# A nanobody against a Cetobacterium iron-molybdenum cofactor biosynthesis protein

Our target is a dinitrogenase iron-molybdenum cofactor biosynthesis domain-containing protein from Cetobacterium.

Target sequence: MKIAIVADNNKVSQHFGKAPGFFVYDGTNKTYYESIGHGAIPKQLKELGIDFVACGGIGEGAMNNLKEMNIKAFTGLEGFCDDIANGFFKQILVTGNSGCNSHDHSHHSHHSCNCKCGK

Starting nanobody, numbered sequentially along the chain: EVQLVESGGGLVQAGGSLGLSCSASGLISSFIESGWYRQAPGKQREFVARILGTTTKNYADTVKGRFTISRDNAKNTVYLQMNSLKPEDTAVYYCSSIDPSANDYWGQGTLVTVSS

Structure prediction before any mutation:
Amino acid sequence: MKIAIVADNNKVSQHFGKAPGFFVYDGTNKTYYESIGHGAIPKQLKELGIDFVACGGIGEGAMNNLKEMNIKAFTGLEGFCDDIANGFFKQILVTGNSGCNSHDHSHHSHHSCNCKCGK
Amino acid sequence: EVQLVESGGGLVQAGGSLGLSCSASGLISSFIESGWYRQAPGKQREFVARILGTTTKNYADTVKGRFTISRDNAKNTVYLQMNSLKPEDTAVYYCSSIDPSANDYWGQGTLVTVSS
Repeated sequence: MKIAIVADNNKVSQHFGKAPGFFVYDGTNKTYYESIGHGAIPKQLKELGIDFVACGGIGEGAMNNLKEMNIKAFTGLEGFCDDIANGFFKQILVTGNSGCNSHDHSHHSHHSCNCKCGK
Repeated sequence: EVQLVESGGGLVQAGGSLGLSCSASGLISSFIESGWYRQAPGKQREFVARILGTTTKNYADTVKGRFTISRDNAKNTVYLQMNSLKPEDTAVYYCSSIDPSANDYWGQGTLVTVSS
């Protein structure tokens, strides 16, 4: 899973269409992309194969563009992009991968564990 | 497949409290966002509250300070605690969730009636 966060410096942008760029997070890596122009971010996200984007504020035009491109927008966010991204991936780990030591797999065989390998 | 089921709706007097639950059934599901929406008779569905990631919570202005959203990942359950209820809170309450594949899930709704 990859999530984009539209950024103004290190904080989530309150102005999606005017933002200078965005960060892309994949759970281990963080990459910054500059906007190539006003209103260009939705197309940039589509070309990168991004399905999720987070922002603070967004106009109706940009929201419609995201919908046409099948990009899910999370709006109304505040704070540092890294904290927002950490919250997203931590939530996924709690309900998915963090369960490798869970009660439903309380006795992994000696050569398998969902949380640390593909074995 | 994942199914969302709301419970806890009912009749309550103004000023009272009511707790709603939304349970996910099926194979274990990971939800990035869960939320509550409501639809009063003759009106469009409106946002009530959401929980996004681990710690981000947002509320509609009309419910701030009165409603609290929470989540128990071990039970795959999202809660809405509603305090200081008003007649204008009368509505069918729907829960929704979004998984890591961007799939949307909606419950069937639970009716909350607040009498004066």

Every structure and binding outcome here is computed rather than measured.

## The CDR loops around the target's F52 and I92

We begin with I32V/T54V/A102P in the nanobody, and predicted binding is essentially unchanged from the starting design, our first reference. In CDR1, I32 lies against the target's M1, F52, F74, F88 and I92. As the pose shifts, the shorter valine gives up M1 and F74. In CDR2, V54 keeps threonine's hydrogen bond to target G87, which runs between backbones and needs no hydroxyl. In CDR3, P102 meets target F52 as alanine did. The reference stays.

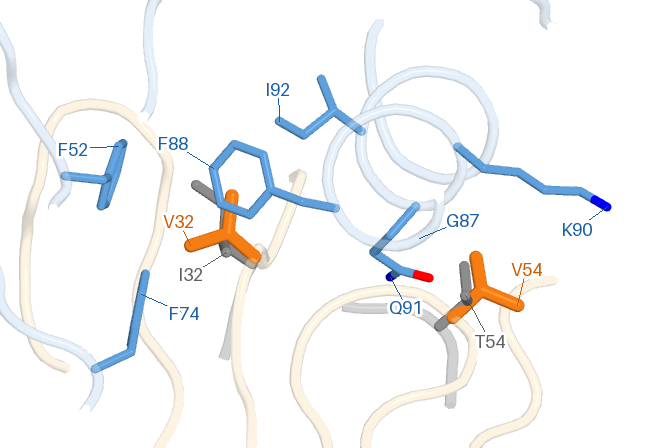
I32V and T54V near target F52, F74, G87, F88 and I92, with old side chains gray, new ones orange and target residues blue. The close-ups each come from a single predicted structure, whose polar contacts are dashed; the text goes by what most predictions agree on, which may be fewer bonds.

The next trial, S34T/T54V/P100D, underperforms badly in silico. No reliable complex emerges, so we can only reason from the old contacts. The binder's S34 has no stable partner, and T54V was tolerated in the previous combination. P100 grazes the target's M1, F52 and I92, so aspartate's charge near those greasy side chains is one plausible cause.

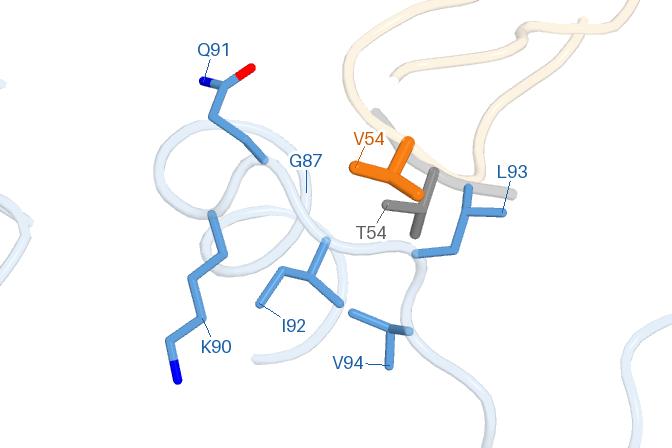
T54V beside target G87, K90 and Q91.

With I32K/A102S, predicted binding is sharply reduced. Again the nanobody finds no dependable placement. Lysine brings a charge into the hydrophobic patch that I32 occupied, and serine puts a hydroxyl beside target F52. Either could be costly, since polar groups give up water and gain little from such neighbors.

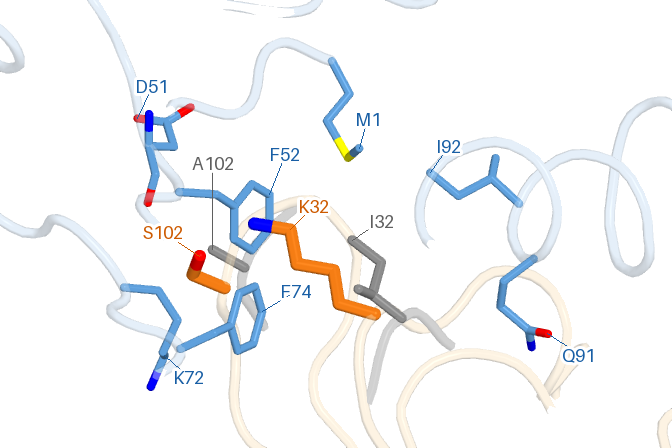
I32K and A102S laid onto the earlier pose, near target M1, F52, F74 and I92.

## CDR1 and CDR3, from the target's T95 to K72

For S30T/S101D, the predicted effect is neutral. The pose moves, and the binder's T30 keeps serine's hydrogen bond to target T95 while also resting against Q91 and T95. S101 only brushed target F52, and aspartate has no lasting contact, which may be why this charge is tolerated. Neither replacement is kept.

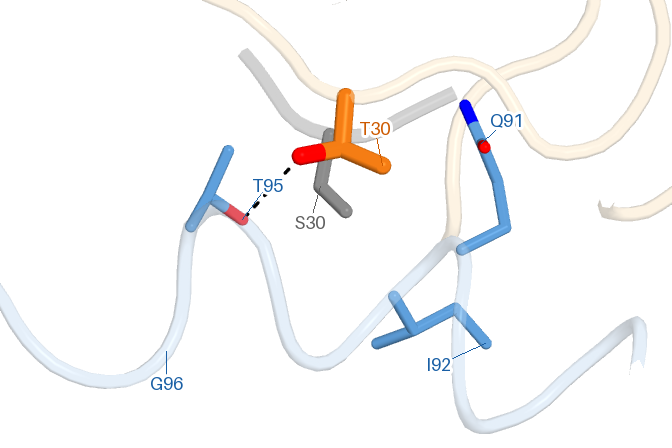
S30T near target Q91 and T95.

R50I/I98Y is expected to hurt a great deal. The complex is too uncertain to read. In CDR2, R50 donated a hydrogen bond to the backbone of target T75, which isoleucine's side chain cannot do. In CDR3, I98 sat against target K72, where a tyrosine ring may be too bulky.

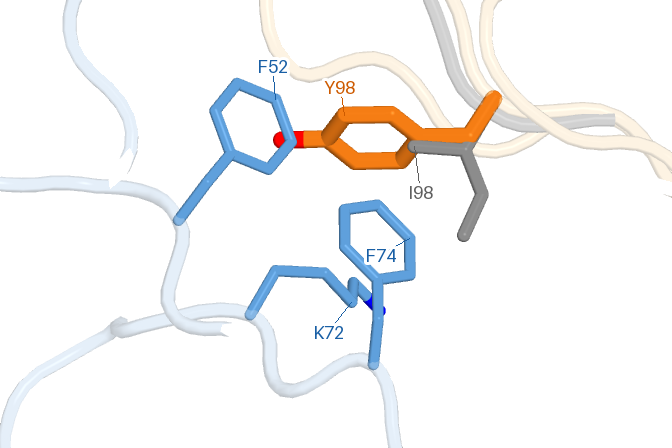
I98Y laid onto the earlier pose, near target F52, K72 and F74.

Then comes S30R/I98T, which outperforms the reference in silico. The binder's R30 trades the hydrogen bond to target T95 for one to the backbone of Q91, and lies along that residue. T98 still touches target K72. In the shifted pose, the binder's I32 leaves target F52, and framework N73 leaves V94 and T95. Arginine's reach may suit the end of the target's helix, though the two replacements cannot be separated. Both enter the new reference.

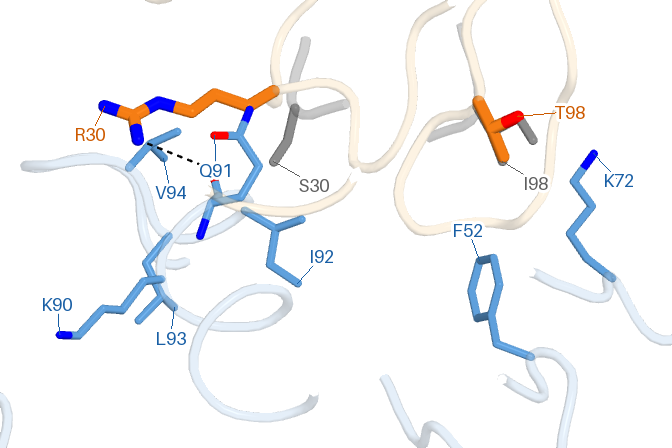
S30R and I98T near target K72, K90 and Q91.

## CDR2 along the target's helix, and neighboring loops

With T54Q/P100M/A102P, predicted binding is improved. The binder's Q54 keeps the backbone bond to target G87 and the contact with K90, but lets go of Q91. Where P100 met only target I92, the long, flexible methionine reaches M1, F52 and I92. P102 adds target K72 to its contact with F52. Fuller coverage of the hydrophobic patch is a reasonable explanation, and all three replacements are carried forward.

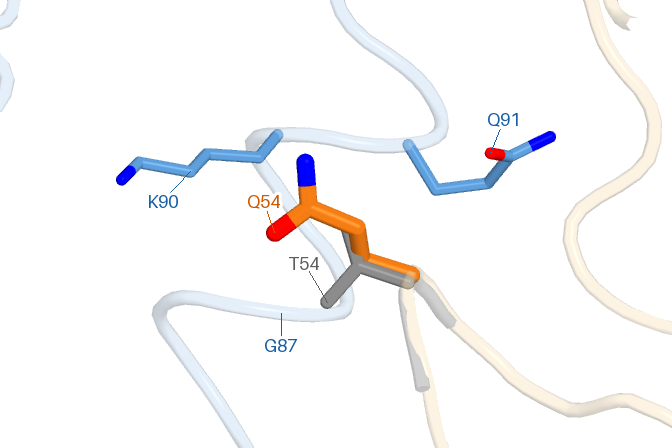
T54Q beside target G87, K90 and Q91.

The predicted effect of G53W/S101W is strongly negative. No credible pose is found. The binder's G53 lies just off target G87, F88 and Q91, and S101 just off F52. Tryptophan may simply not fit, especially where glycine lets CDR2 approach the helix.

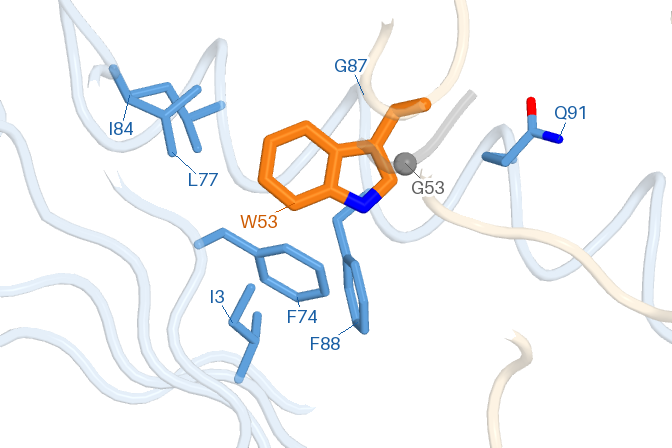
G53W near target G87, F88 and Q91.

I32V/T55N is expected to help. Of the target's F74, F88 and I92, which I32 touched, valine retains only F88. N55 skims target G87, where threonine had no regular contact. The pose adjusts: the binder's R50 gains target L77, while T56 slips off L77 and M100 off F52. These contacts do not readily explain the gain, and I32V was earlier part of a neutral combination. The pair joins the reference.

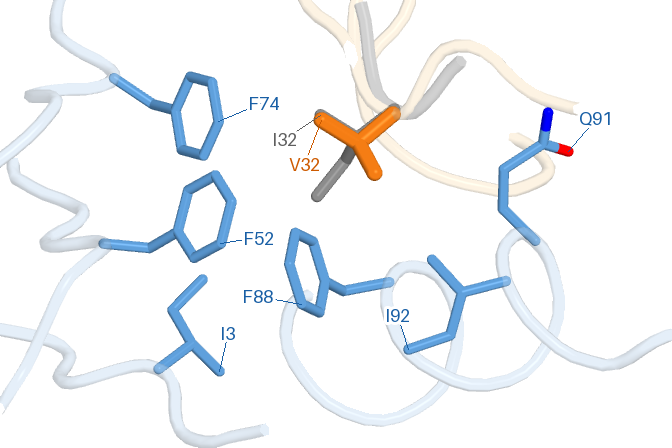
I32V near target F74, F88 and I92.

## CDR1 and CDR2 at the target's F74 and L77

L52V/T56N looks conservative, yet predicted binding is greatly reduced. The binder's V52 still meets target F74 and L77, and N56 settles against L77, which threonine only grazed. The pose shifts, giving the binder's E33 a salt bridge to target K72 and taking R50 off L77. Valine may fill the space less well than leucine, but the contacts leave the size of the loss unexplained.

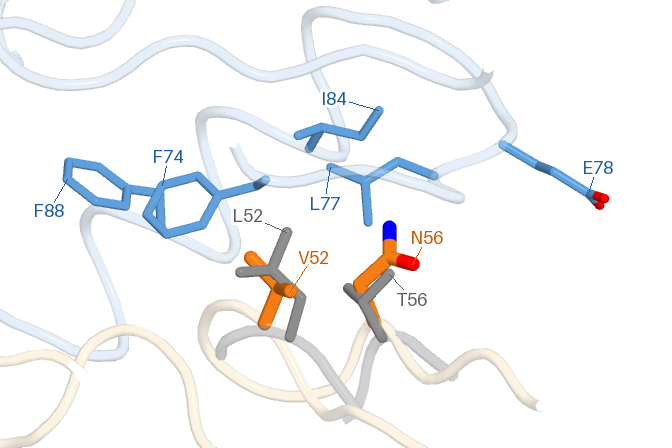
L52V and T56N near target F74, L77 and I84.

For E33D/D104G, the predicted effect is heavily negative. The binder's D33 stays against target F74, but glycine erases the salt bridge from CDR3's D104 to target K72. In the altered pose, the binder's R50 and L52 both leave target L77, while N58 gains a hydrogen bond to the backbone of G76. The lost charge pair and hydrophobic contacts probably outweigh that gain.

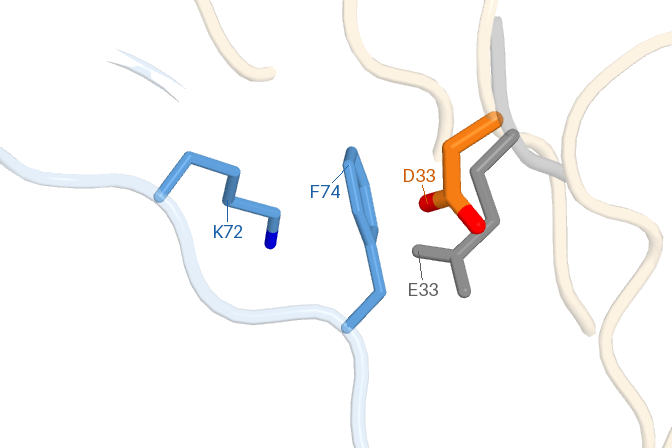
E33D near target K72 and F74.

F31T/T56Y underperforms by a wide margin in silico. The binder's T31 loses the backbone hydrogen bond that F31 made to target Q91. Tyrosine spreads across target L77, D83, I84 and G87, and takes over the backbone bond to G87, while the binder's Q54 bonds to F88 instead. V32 picks up target M1 and F52, and R50 loses L77. Extra contacts evidently need not pay when the loops move off their anchors.

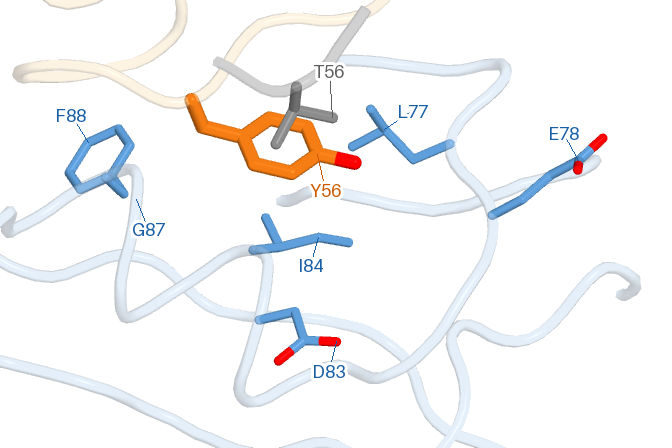
T56Y near target L77, D83, I84 and G87.

Predicted binding is also much reduced with N55E/T56L. There is no trustworthy pose to inspect. The binder's N55 lightly touched target G87, and T56 lightly touched L77 and I84. Leucine would seem to suit those neighbors, so the old contacts offer no clear explanation.

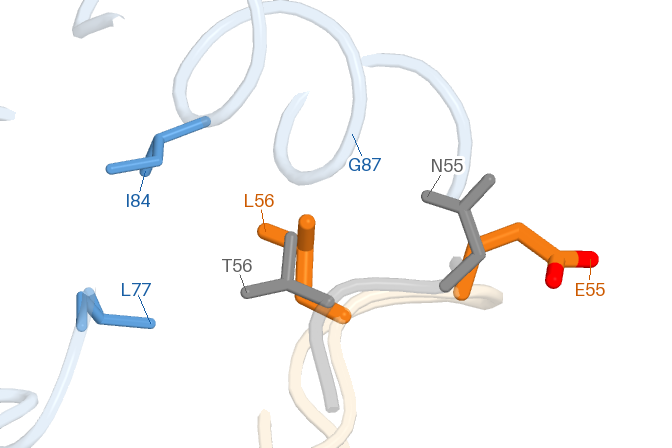
N55E and T56L near target L77, I84 and G87.

V32E/L52I is expected to hurt severely. The nanobody has no convincing placement. Glutamate puts a charge where valine touched target F88, echoing the lysine tried there. Isoleucine, like valine before it at binder position 52, branches close to the backbone and may fit target F74 and L77 less well than leucine.

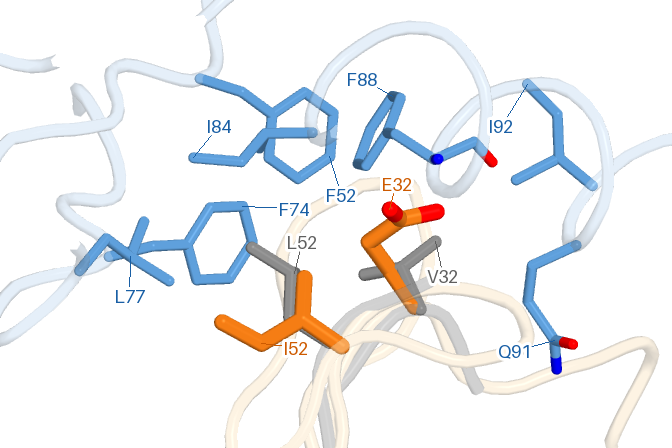
V32E and L52I laid onto the earlier pose, near target F74, L77 and F88.

## The target's helix, strand and T75 loop

With G53N/D104I, predicted binding is drastically reduced. The pose is unresolved, but we can infer two problems. Asparagine adds a side chain where the binder's glycine lay close to target G87, F88 and Q91, and isoleucine cannot form a salt bridge with target K72.

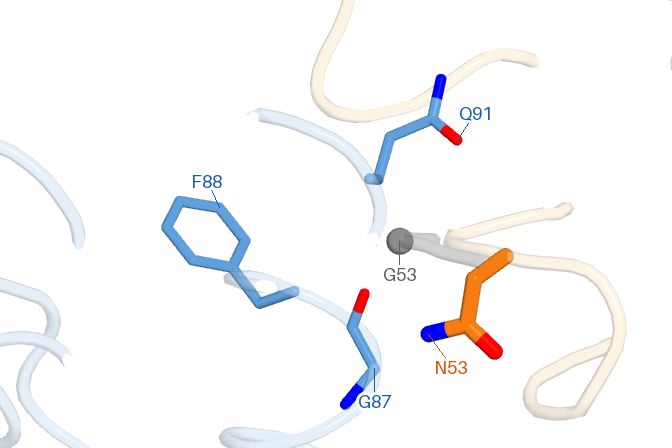
G53N laid onto the earlier pose, near target G87, F88 and Q91.

E33L/N58L has a large negative predicted effect. No well-defined complex forms. The binder's E33 rested on target F74, and N58 brushed G76, L77 and E78. Leucine might be expected to suit F74 or L77, so the contacts do not account for this result.

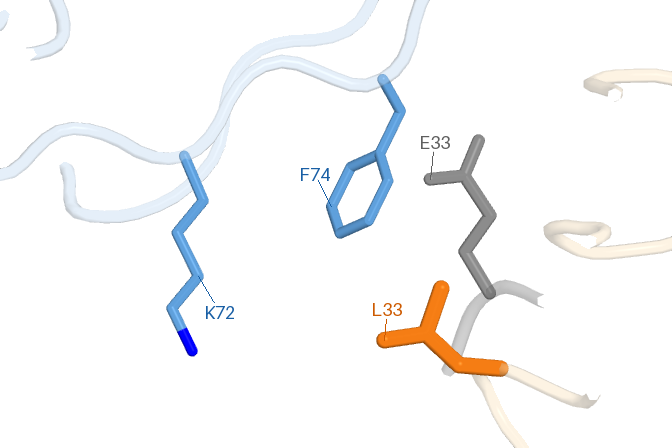
E33L near target K72 and F74.

E33P/R50S falls far below the reference in silico. Its placement is likewise uncertain. Serine is probably too short to replace arginine's bond to the target's T75 backbone or its contact with L77. Proline may also distort the end of CDR1 beside target F74.

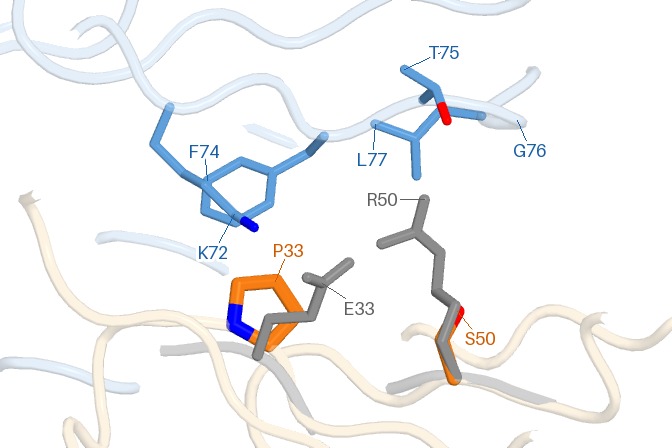
E33P and R50S laid onto the earlier pose, near target F74, T75 and L77.

F31L/E33G is expected to hurt substantially. The binder's L31 only grazes target Q91, without the backbone hydrogen bond, and G33 loses F74. The nanobody resettles: V32 gains target F52, R50 gains F74, and N58 bonds to the T75 backbone. Meanwhile the binder's R50 and L52 leave target L77, and Q54 no longer rests against G87. The original side chains may hold CDR1 in a shape that supports the wider interface.

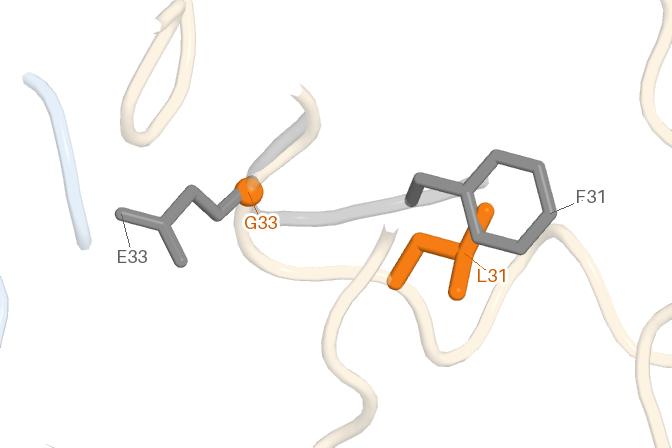
E33G and F31L, with the old binder laid onto the new pose and no target residue close enough to draw.

## What this target wants from a binder

The best design carries S30R/I32V/T54Q/T55N/I98T/P100M/A102P. It far outperforms the starting nanobody in silico, with a confidently modelled interface.

Final sequence: EVQLVESGGGLVQAGGSLGLSCSASGLISRFVESGWYRQAPGKQREFVARILGQNTKNYADTVKGRFTISRDNAKNTVYLQMNSLKPEDTAVYYCSSTDMSPNDYWGQGTLVTVSS

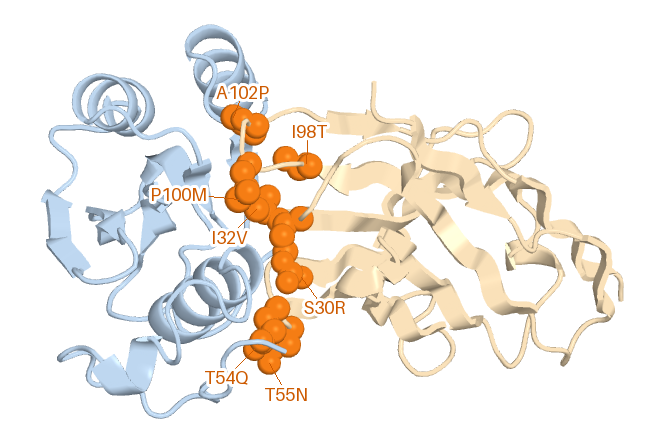
The final complex, with the target pale blue, the binder pale orange and side chains that differ from the start as orange spheres.

Because replacements always came in groups, each positional preference is an inference. The predictions favor nonpolar side chains over the target's M1, F52, F74, L77, F88 and I92. The binder supplies a compact valine at 32, leucine at 52, a long methionine at 100 and proline at 102, with E33 also resting on target F74.

Around that patch, they favor keeping the polar anchors. Target Q91 takes hydrogen bonds from the binder's F31 backbone and framework R71 and N73, with R30 alongside. Target G87 pairs with the backbone of binder position 54, where several side chains are tolerated. The binder's long R50 reaches the target's T75 backbone, and its acidic D104 pairs with target K72, next to a small T98.

The predictions disfavor charges at binder positions 32 and 100, side chains in place of G53, and loss of R50 or D104. Every variant altering the binder's F31, E33, L52 or T56 also fares much worse in silico, even when it adds contacts. What they favor is a well-covered hydrophobic patch with the surrounding anchors left in place.